The target is a bacterial DNA-binding transcriptional regulator of the MerR family.

Target sequence: MRIAELESRTGLGRHALRFYEREGLLTGVRRGANNYRDYPESAVRDATLLQQLQSLGFSLKEIGEVLAAMRAKSIDCAQGALLMAQKRAAVDAQIAQLRQVSKVLAREQQRLQERAAQHLQSKTPTPASASGPGPGSNRPR

Starting nanobody, numbered sequentially rather than by an antibody scheme: EVQLVESGGGLVQAGGSLRLSCVASGIPFGMLAMAWYRQPPGNERDWVATIAGGKTTYADSVKGRFTVSRDNAKNTLYLQMNSLEPEDTATYYCWDIWENIWGQGTLVTVSS

Computed backbone of the complex, before any changes:
Amino acid sequence: MRIAELESRTGLGRHALRFYEREGLLTGVRRGANNYRDYPESAVRDATLLQQLQSLGFSLKEIGEVLAAMRAKSIDCAQGALLMAQKRAAVDAQIAQLRQVSKVLAREQQRLQERAAQHLQSKTPTPASASGPGPGSNRPR
Amino acid sequence: EVQLVESGGGLVQAGGSLRLSCVASGIPFGMLAMAWYRQPPGNERDWVATIAGGKTTYADSVKGRFTVSRDNAKNTLYLQMNSLEPEDTATYYCWDIWENIWGQGTLVTVSS
């Protein structure tokens, strides 16, 4: 198929597809008439899987290794499980780091809210009424 | 082994709505990509939508009308189809891209 058909069947842009081809991640691409690229049917799955693995945080190197093993039918369930476990551990470490950042931001948010409330109270004194006691009648909270 | 079963197809009038389900059995619903495809009568399978890692993408012909979602606790992929047109008449398939497994399909017929 030509690149326009591959775009339609995958929902991927031609720049992304050409990038994957240049990185050696799409295989079986041939040169057809007038030197146009001719993509095999397998490119539909491979291109879709490439983008989705990349969106999950896999590196192009990791994706290349996964795809090569799948094409050779040499990956077994134990090897696949080990690869997923390694990626999951990296993601879990990132989640732990982000949880710590969230805690820091929450403490700073609370600190700034308290300072803003104190500043607003000091700028909005109890009105000294024209008929009431002087300014010293403000009660603390 | 993973098996995919689509349901929720049927006859609907133009402008109507339908919700398709794809239930995965066997190994827990994966973290990898899932997709909806459709095959109009006498035509090839066309891409409809993809969902992976919480990101969704749609074919231009269905944008704004169709919504894909999933419920990992139920191992279920959904396709909400609104504002249906006769051109949406097809057998709809779900695809587990990682396992390379297709469902058997569910027929949607949109009458004018």

All structures and binding effects described here are computed, and none has been measured.

## Trial 1: position 97

Phenylalanine in place of Ile97, in the binder's CDR3, gives a predicted loss. Ile97 lies against the target's helical Arg45, Thr48 and Leu49, and its backbone hydrogen-bonds to Arg45. The variant cannot be placed reliably on the target. A rigid aromatic ring may be harder to accommodate in this sequence background, but there are no dependable new contacts to confirm it. The starting nanobody remains the parent sequence.

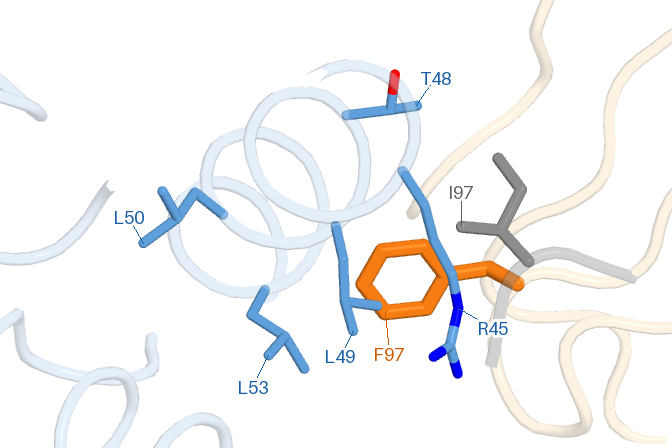
Phenylalanine (orange) in place of Ile97 (gray), overlaid on the parent's pose, with target residues including Arg45, Thr48 and Leu49 in blue. Each close-up shows one of several predicted models, with close polar atoms joined by dashes; a bond that most other predictions lack is treated as absent in the text.

## Trial 2: position 31

With phenylalanine in place of Met31 in CDR1, predicted binding is essentially unchanged. The methionine has no consistent partner, whereas the ring reaches the target's Met84. Aromatic rings generally pair well with methionine, yet this added contact brings no clear benefit, and the edit is left behind.

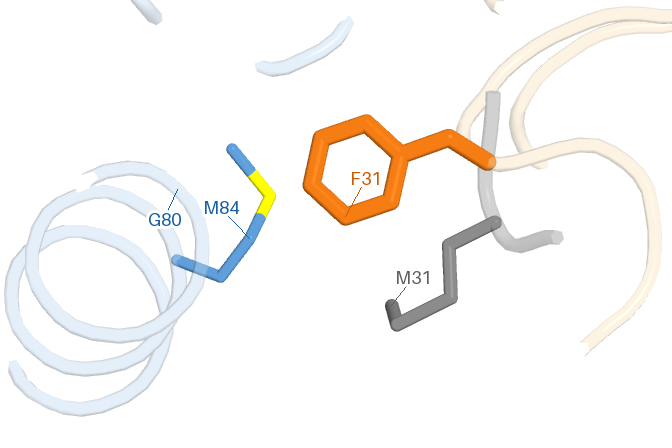
Phenylalanine in place of Met31, with the parent overlaid on the new pose, near target Gly80 and Met84.

## Trial 3: positions 33, 50 and 97

Glycine in place of Ala33 (CDR1), serine in place of Thr50 (CDR2) and leucine in place of Ile97 (CDR3) together underperform in silico. In the parent sequence, Ala33 grazes target Gln52, Thr50 has no regular partner, and Ile97 sits against the helix carrying target Arg45. The variant has no well-defined binding mode. Glycine adds backbone freedom and leucine moves a side-chain branch, so either could disturb the fit, but no edit can be singled out.

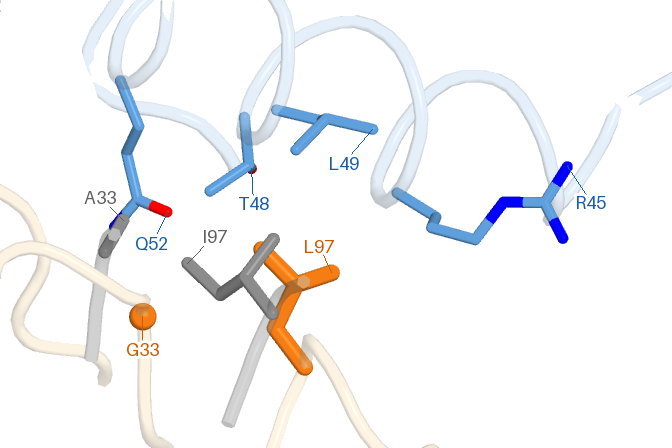
Leucine in place of Ile97 and glycine in place of Ala33, with target Arg45, Thr48, Leu49 and Gln52.

## Trial 4: position 100

Aspartate in place of Asn100 in CDR3 is computed to be unfavorable. Asn100 rests against target Arg45, so a negative charge of similar size looks like a natural match. However, the modelled complex becomes uncertain, and the old contact does not explain why. A nearby opposite charge is not enough in this background.

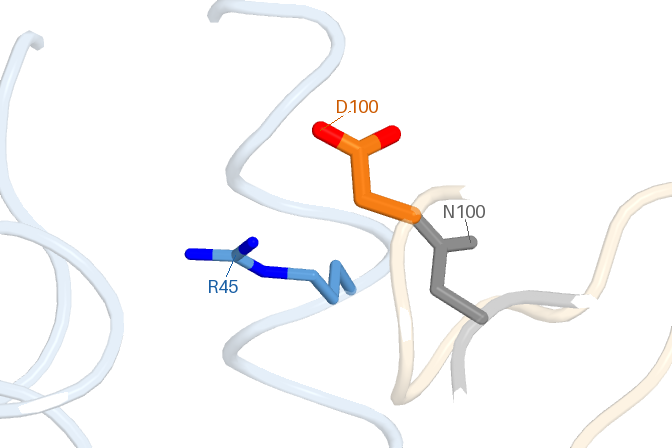
Aspartate in place of Asn100, beside target Arg45.

## Trial 5: positions 33, 52 and 100

This variant has serine in place of Ala33, arginine in place of Ala52 in CDR2 and aspartate in place of Asn100, and it is expected to be a weaker binder. Both alanines touch target Gln52, Ala33 only lightly, while Asn100 meets target Arg45. No trustworthy arrangement emerges after the edits. The aspartate alone already gives a predicted loss in this parent, so the result says little about the other two.

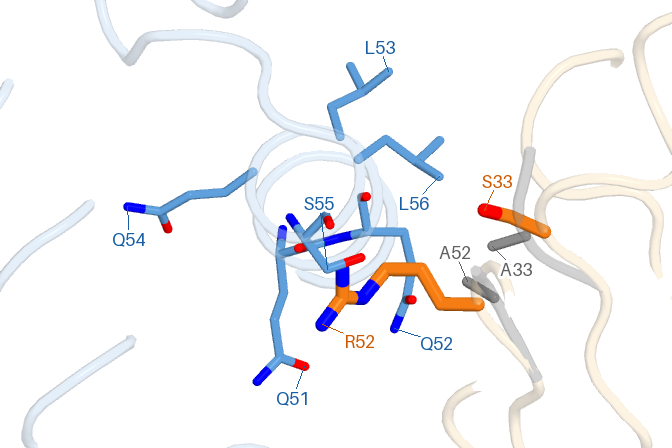
Arginine in place of Ala52 and serine in place of Ala33, overlaid on the parent's pose, with target residues Gln51 through Leu56.

## Trial 6: position 100

Threonine in place of Asn100 is predicted to bind worse. The asparagine's contact with target Arg45 gives way to an unresolved interface. Threonine is still polar and neutral, but it branches close to the backbone. Since aspartate also does poorly in this parent, the starting interface may depend on the asparagine's amide, or may simply be easy to unsettle.

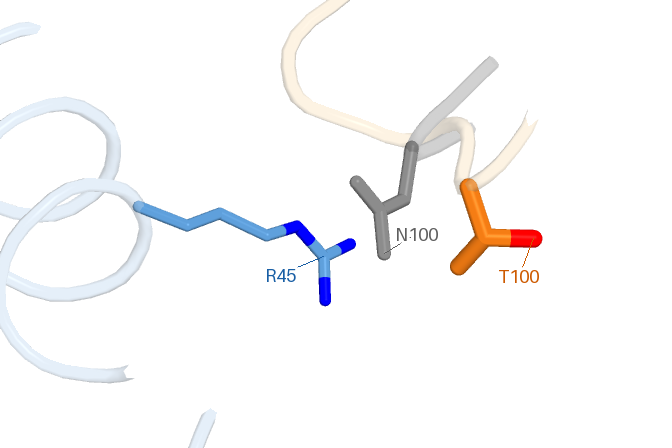
Threonine in place of Asn100, overlaid on the parent's pose, beside target Arg45.

## Trial 7: positions 33, 97 and 98

Combining aspartate in place of Ala33, aspartate in place of Ile97 and glutamine in place of Trp98 produces a predicted loss. The parent's Trp98 covers target Leu49, Leu53 and Met84 and, like Ile97, hydrogen-bonds to target Arg45 through its backbone. The variant finds no convincing placement. Polar groups are costly to bury against hydrophobic side chains, which plausibly counts against both CDR3 edits, though the new charge near target Gln52 could also contribute.

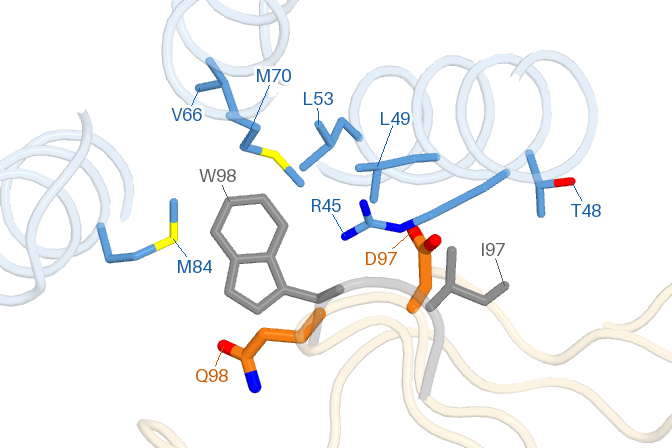
Aspartate in place of Ile97 and glutamine in place of Trp98, overlaid on the parent's pose, with target residues including Arg45, Leu49, Leu53 and Met84.

## Trial 8: position 32

Serine in place of Leu32 in CDR1 underperforms in silico. Leu32 only brushes target Leu56, yet with serine the binder's position is no longer clear. So light a contact hardly explains the result, and the leucine may also help shape its own loop. The parent sequence is still the starting nanobody.

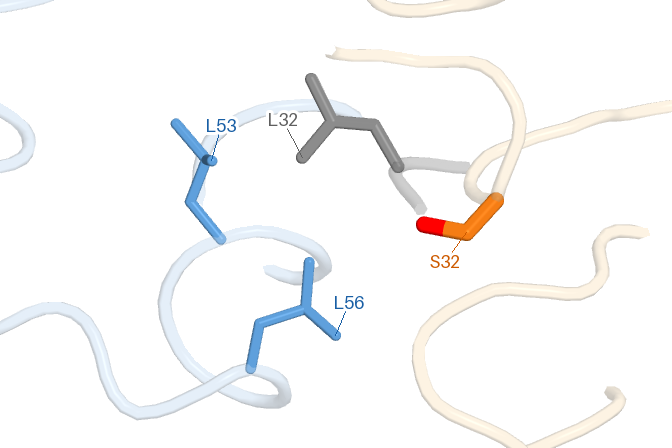
Serine in place of Leu32, overlaid on the parent's pose, with target Leu53 and Leu56.

## Trial 9: positions 52, 57 and 97

Arginine in place of Ala52 and asparagine in place of Thr57, both in CDR2, join phenylalanine in place of Ile97 for a predicted gain. All three enter the parent sequence.

Where Ala52 touches only target Gln52, Arg52 lies along target Thr48 and Gln52 and hydrogen-bonds to Gln51 and the backbone of Thr10. Thr57 has no steady partner, but Asn57 hydrogen-bonds to the backbone of target Ser8. Both new side chains are good donors, well suited to accessible carbonyls. Phe97 keeps the isoleucine's contacts with target Arg45, Thr48 and Leu49, including the backbone hydrogen bond.

Because Phe97 alone is computed to be unfavorable in trial 1, the CDR2 edits probably supply the anchoring, although their separate shares are unknown.

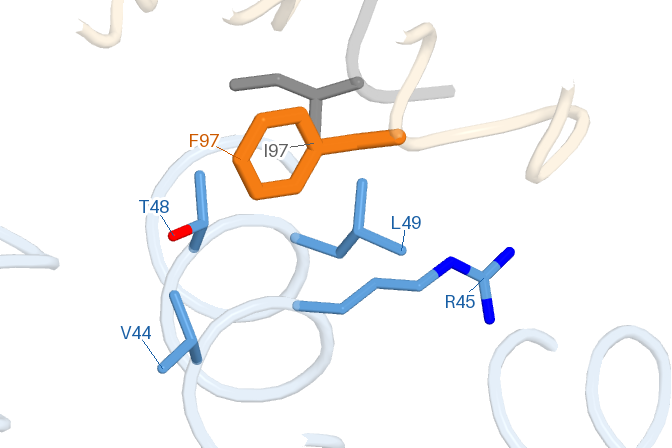
Phenylalanine in place of Ile97, with target Val44, Arg45, Thr48 and Leu49.

## Trial 10: position 31

Phenylalanine in place of Met31 outperforms the updated parent sequence in silico and is carried forward. Neither side chain holds a consistent contact with the target, so the interface offers no direct explanation. An effect on CDR1 conformation is possible. The same edit is neutral in trial 2, where it does reach the target.

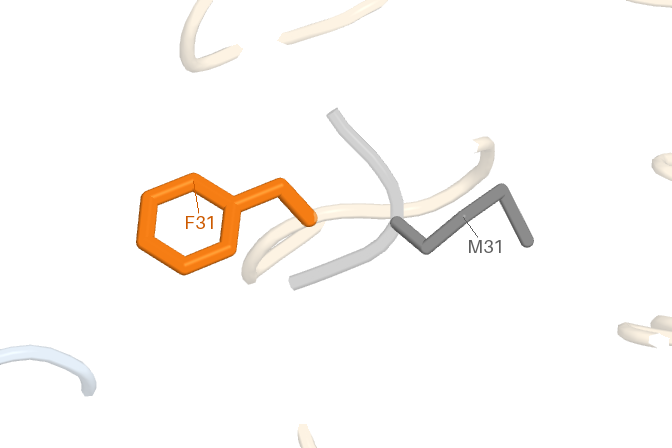
Phenylalanine in place of Met31, with no target residue close enough to draw.

## Trial 11: positions 32, 33 and 52

Isoleucine in place of Leu32, histidine in place of Ala33 and serine in place of Arg52 cause a large predicted loss. In this parent, Leu32 nestles against target Leu49, Gln52 and Leu53, and Ala33 skims target Thr48. The variant has no reliable bound arrangement. Serine is probably too short to reproduce the arginine's hydrogen bond to the target's Thr10 backbone, and histidine may crowd the space near Thr48, but these effects cannot be separated.

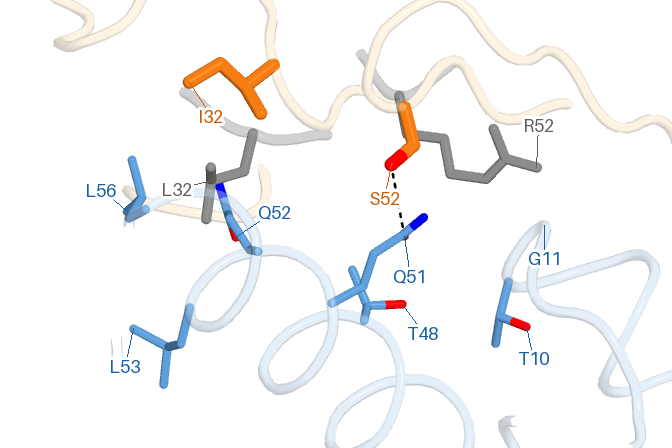
Serine in place of Arg52 and isoleucine in place of Leu32, with target residues including Thr10, Thr48, Gln52 and Leu53.

## Trial 12: position 100

Aspartate in place of Asn100 leaves predicted binding about level. Either residue rests against target Arg45, and no salt bridge appears. Compared with trial 4, the interface seems more tolerant, perhaps because CDR2 now helps hold it. The parent sequence keeps asparagine.

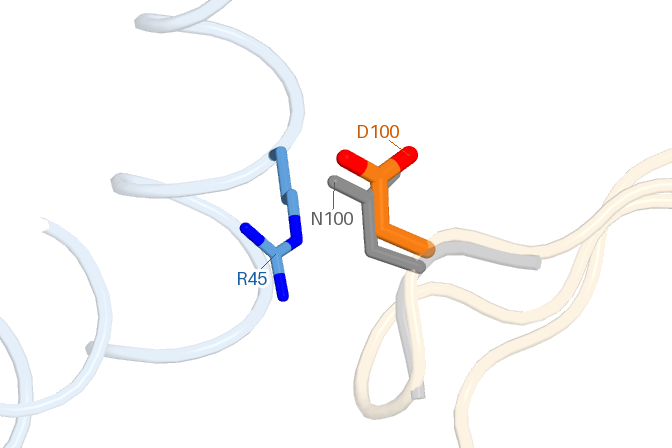
Aspartate in place of Asn100, next to target Arg45.

## Trial 13: positions 52, 95 and 100

With histidine in place of Arg52, glutamate in place of Trp95 in CDR3 and tryptophan in place of Asn100, the nanobody is expected to be a much weaker binder. Trp95 and Asn100 both contact target Arg45 in the parent, while the variant cannot be positioned with confidence. Glutamate offers a complementary charge but removes a broad aromatic face of the kind arginine favors. Histidine also probably lacks the reach to the target's Thr10 backbone. Any of the three edits could contribute.

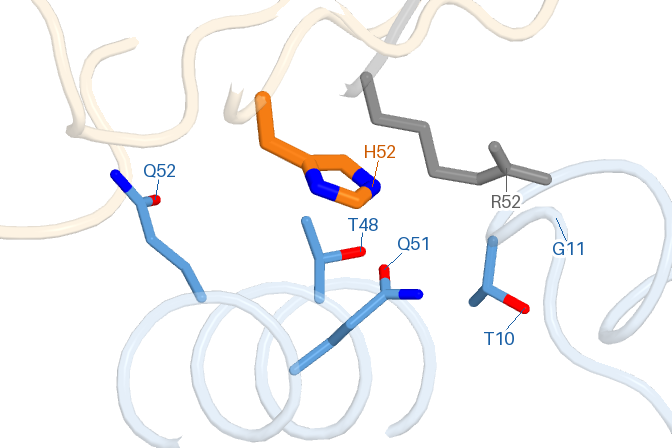
Histidine in place of Arg52, with target Thr10, Gly11, Thr48, Gln51 and Gln52.

## Trial 14: positions 28, 29 and 100

Isoleucine in place of Pro28 and serine in place of Phe29, both in CDR1, plus aspartate in place of Asn100, are computed to be favorable. This variant becomes the parent sequence.

Asp100 keeps the asparagine's contact with target Arg45 and now adds a salt bridge to it. Binder positions 28 and 29 have no lasting target contact before or after. Since aspartate alone is neutral in trial 12, the CDR1 edits appear to matter indirectly, perhaps by adjusting the loops so that the charges can pair.

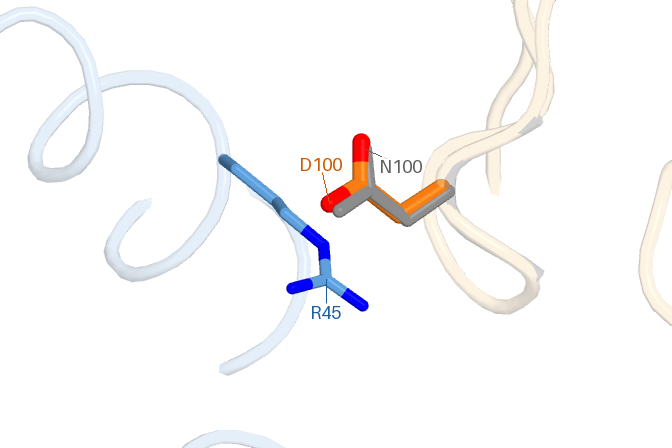
Aspartate in place of Asn100, shown with target Arg45.

## Trial 15: position 33

Glycine in place of Ala33 is predicted to bind far worse. The alanine makes only glancing contact with target Thr48, but removing its methyl group leaves the complex poorly defined. Here the edit stands alone, so the effect belongs to this position. Extra backbone flexibility or lost packing within the nanobody seems a likelier cause than the small contact itself.

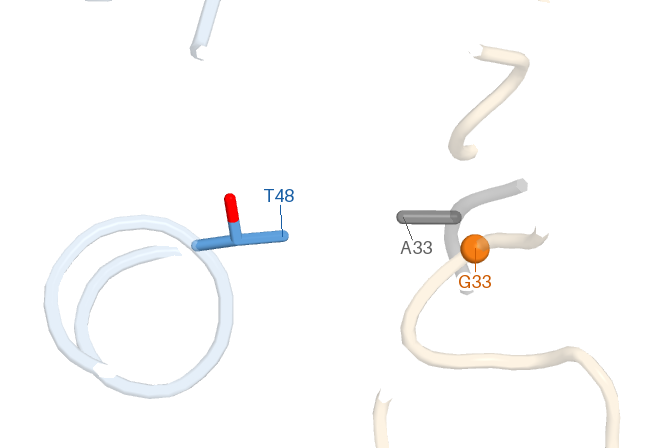
Glycine in place of Ala33, near target Thr48.

## Trial 16: positions 32, 98 and 100

Tyrosine in place of Leu32, tyrosine in place of Trp98 and glycine in place of Asp100 underperform by a wide margin in silico. In the parent sequence, Trp98 now lies against target Leu53, Val66 and Met70, and Leu32 lightly touches target Gln52 and Leu56. The variant yields no dependable contacts. Glycine cannot form the salt bridge to target Arg45, and tyrosine at 98 brings a smaller ring and a hydroxyl to a hydrophobic patch. Both are plausible costs, as is added bulk at 32.

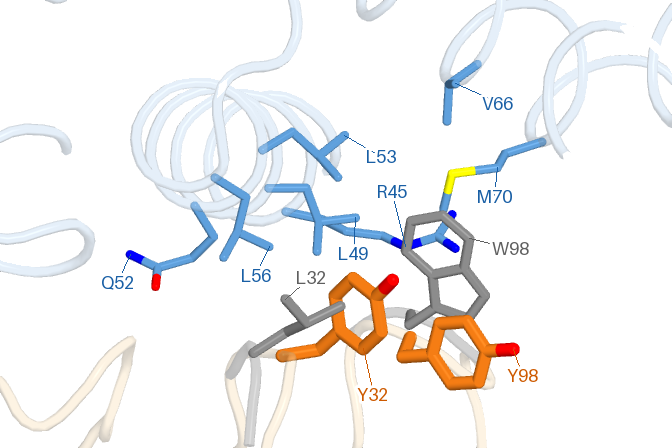
Tyrosines in place of Trp98 and Leu32, overlaid on the parent's pose, with target residues including Leu53, Leu56, Val66 and Met70.

## Trial 17: positions 32, 50 and 98

Phenylalanine in place of Leu32, arginine in place of Thr50 and phenylalanine in place of Trp98 are computed to be strongly unfavorable. The binding mode again becomes uncertain. Thr50 just reaches target Arg9, so arginine there could bring crowding and charge repulsion. Phe98 would probably cover less of the target's hydrophobic patch than tryptophan, and Phe32 may fit poorly near target Gln52 and Leu56. None of these effects is isolated.

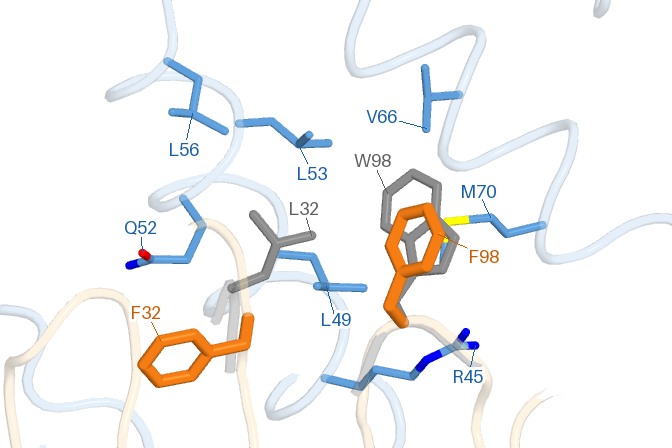
Phenylalanines in place of Trp98 and Leu32, overlaid on the parent's pose, with target residues including Gln52, Leu53, Val66 and Met70.

## The final design and what the predictions favor

The best design overall comes from trial 14: EVQLVESGGGLVQAGGSLRLSCVASGIISGFLAMAWYRQPPGNERDWVATIRGGKTNYADSVKGRFTVSRDNAKNTLYLQMNSLEPEDTATYYCWDFWEDIWGQGTLVTVSS

It carries Ile28, Ser29, Phe31, Arg52, Asn57, Phe97 and Asp100. It is predicted to bind far better than the starting nanobody, with moderate confidence in the modelled interface.

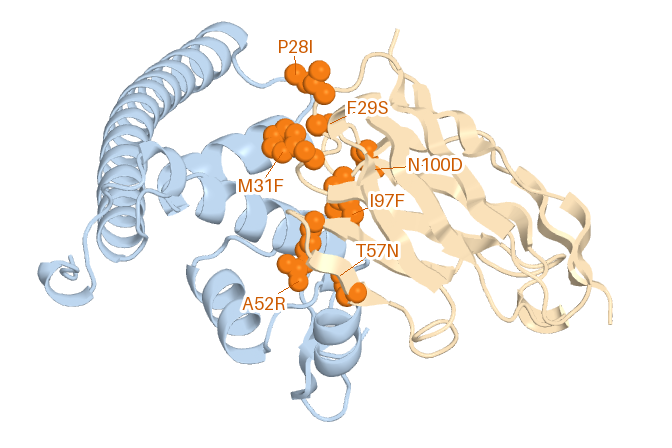
The whole final complex, with the target in pale blue, the binder in pale orange and side chains that differ from the start as orange spheres.

The predictions favor a CDR3 built around target Arg45. The binder's Trp95 supplies an aromatic face, the backbones of Phe97 and Trp98 supply hydrogen bonds, and Asp100 adds a salt bridge in the company of the edits at 28 and 29. Large hydrophobic side chains cover the adjoining surface, with Phe97 on target Thr48 and Leu49, and Trp98 on target Leu53, Val66 and Met70.

They also favor polar anchors along the target's Ser8 to Gly11 stretch. A long donor, the binder's Arg52, reaches the backbone of target Thr10 and Gly11, while the amide-bearing Asn57 bonds to that of Ser8 and Arg9. From the binder's framework, Tyr37 hydrogen-bonds to target Arg9 and Trp47 rests against Ser8 and Arg9. The binder's Gly53 adds a backbone hydrogen bond to target Gln52.

The clearest things to avoid are glycine at binder position 33 and, at least in the starting background, serine at 32 and threonine at 100. Shortening Arg52, replacing Trp95 or Trp98, and putting arginine at 50 also accompany predicted losses, though each appears only alongside other edits. Finally, the predictions favor Phe31, Phe97 and Asp100 only in certain backgrounds, so a discarded edit is worth revisiting once the rest of the binder has changed.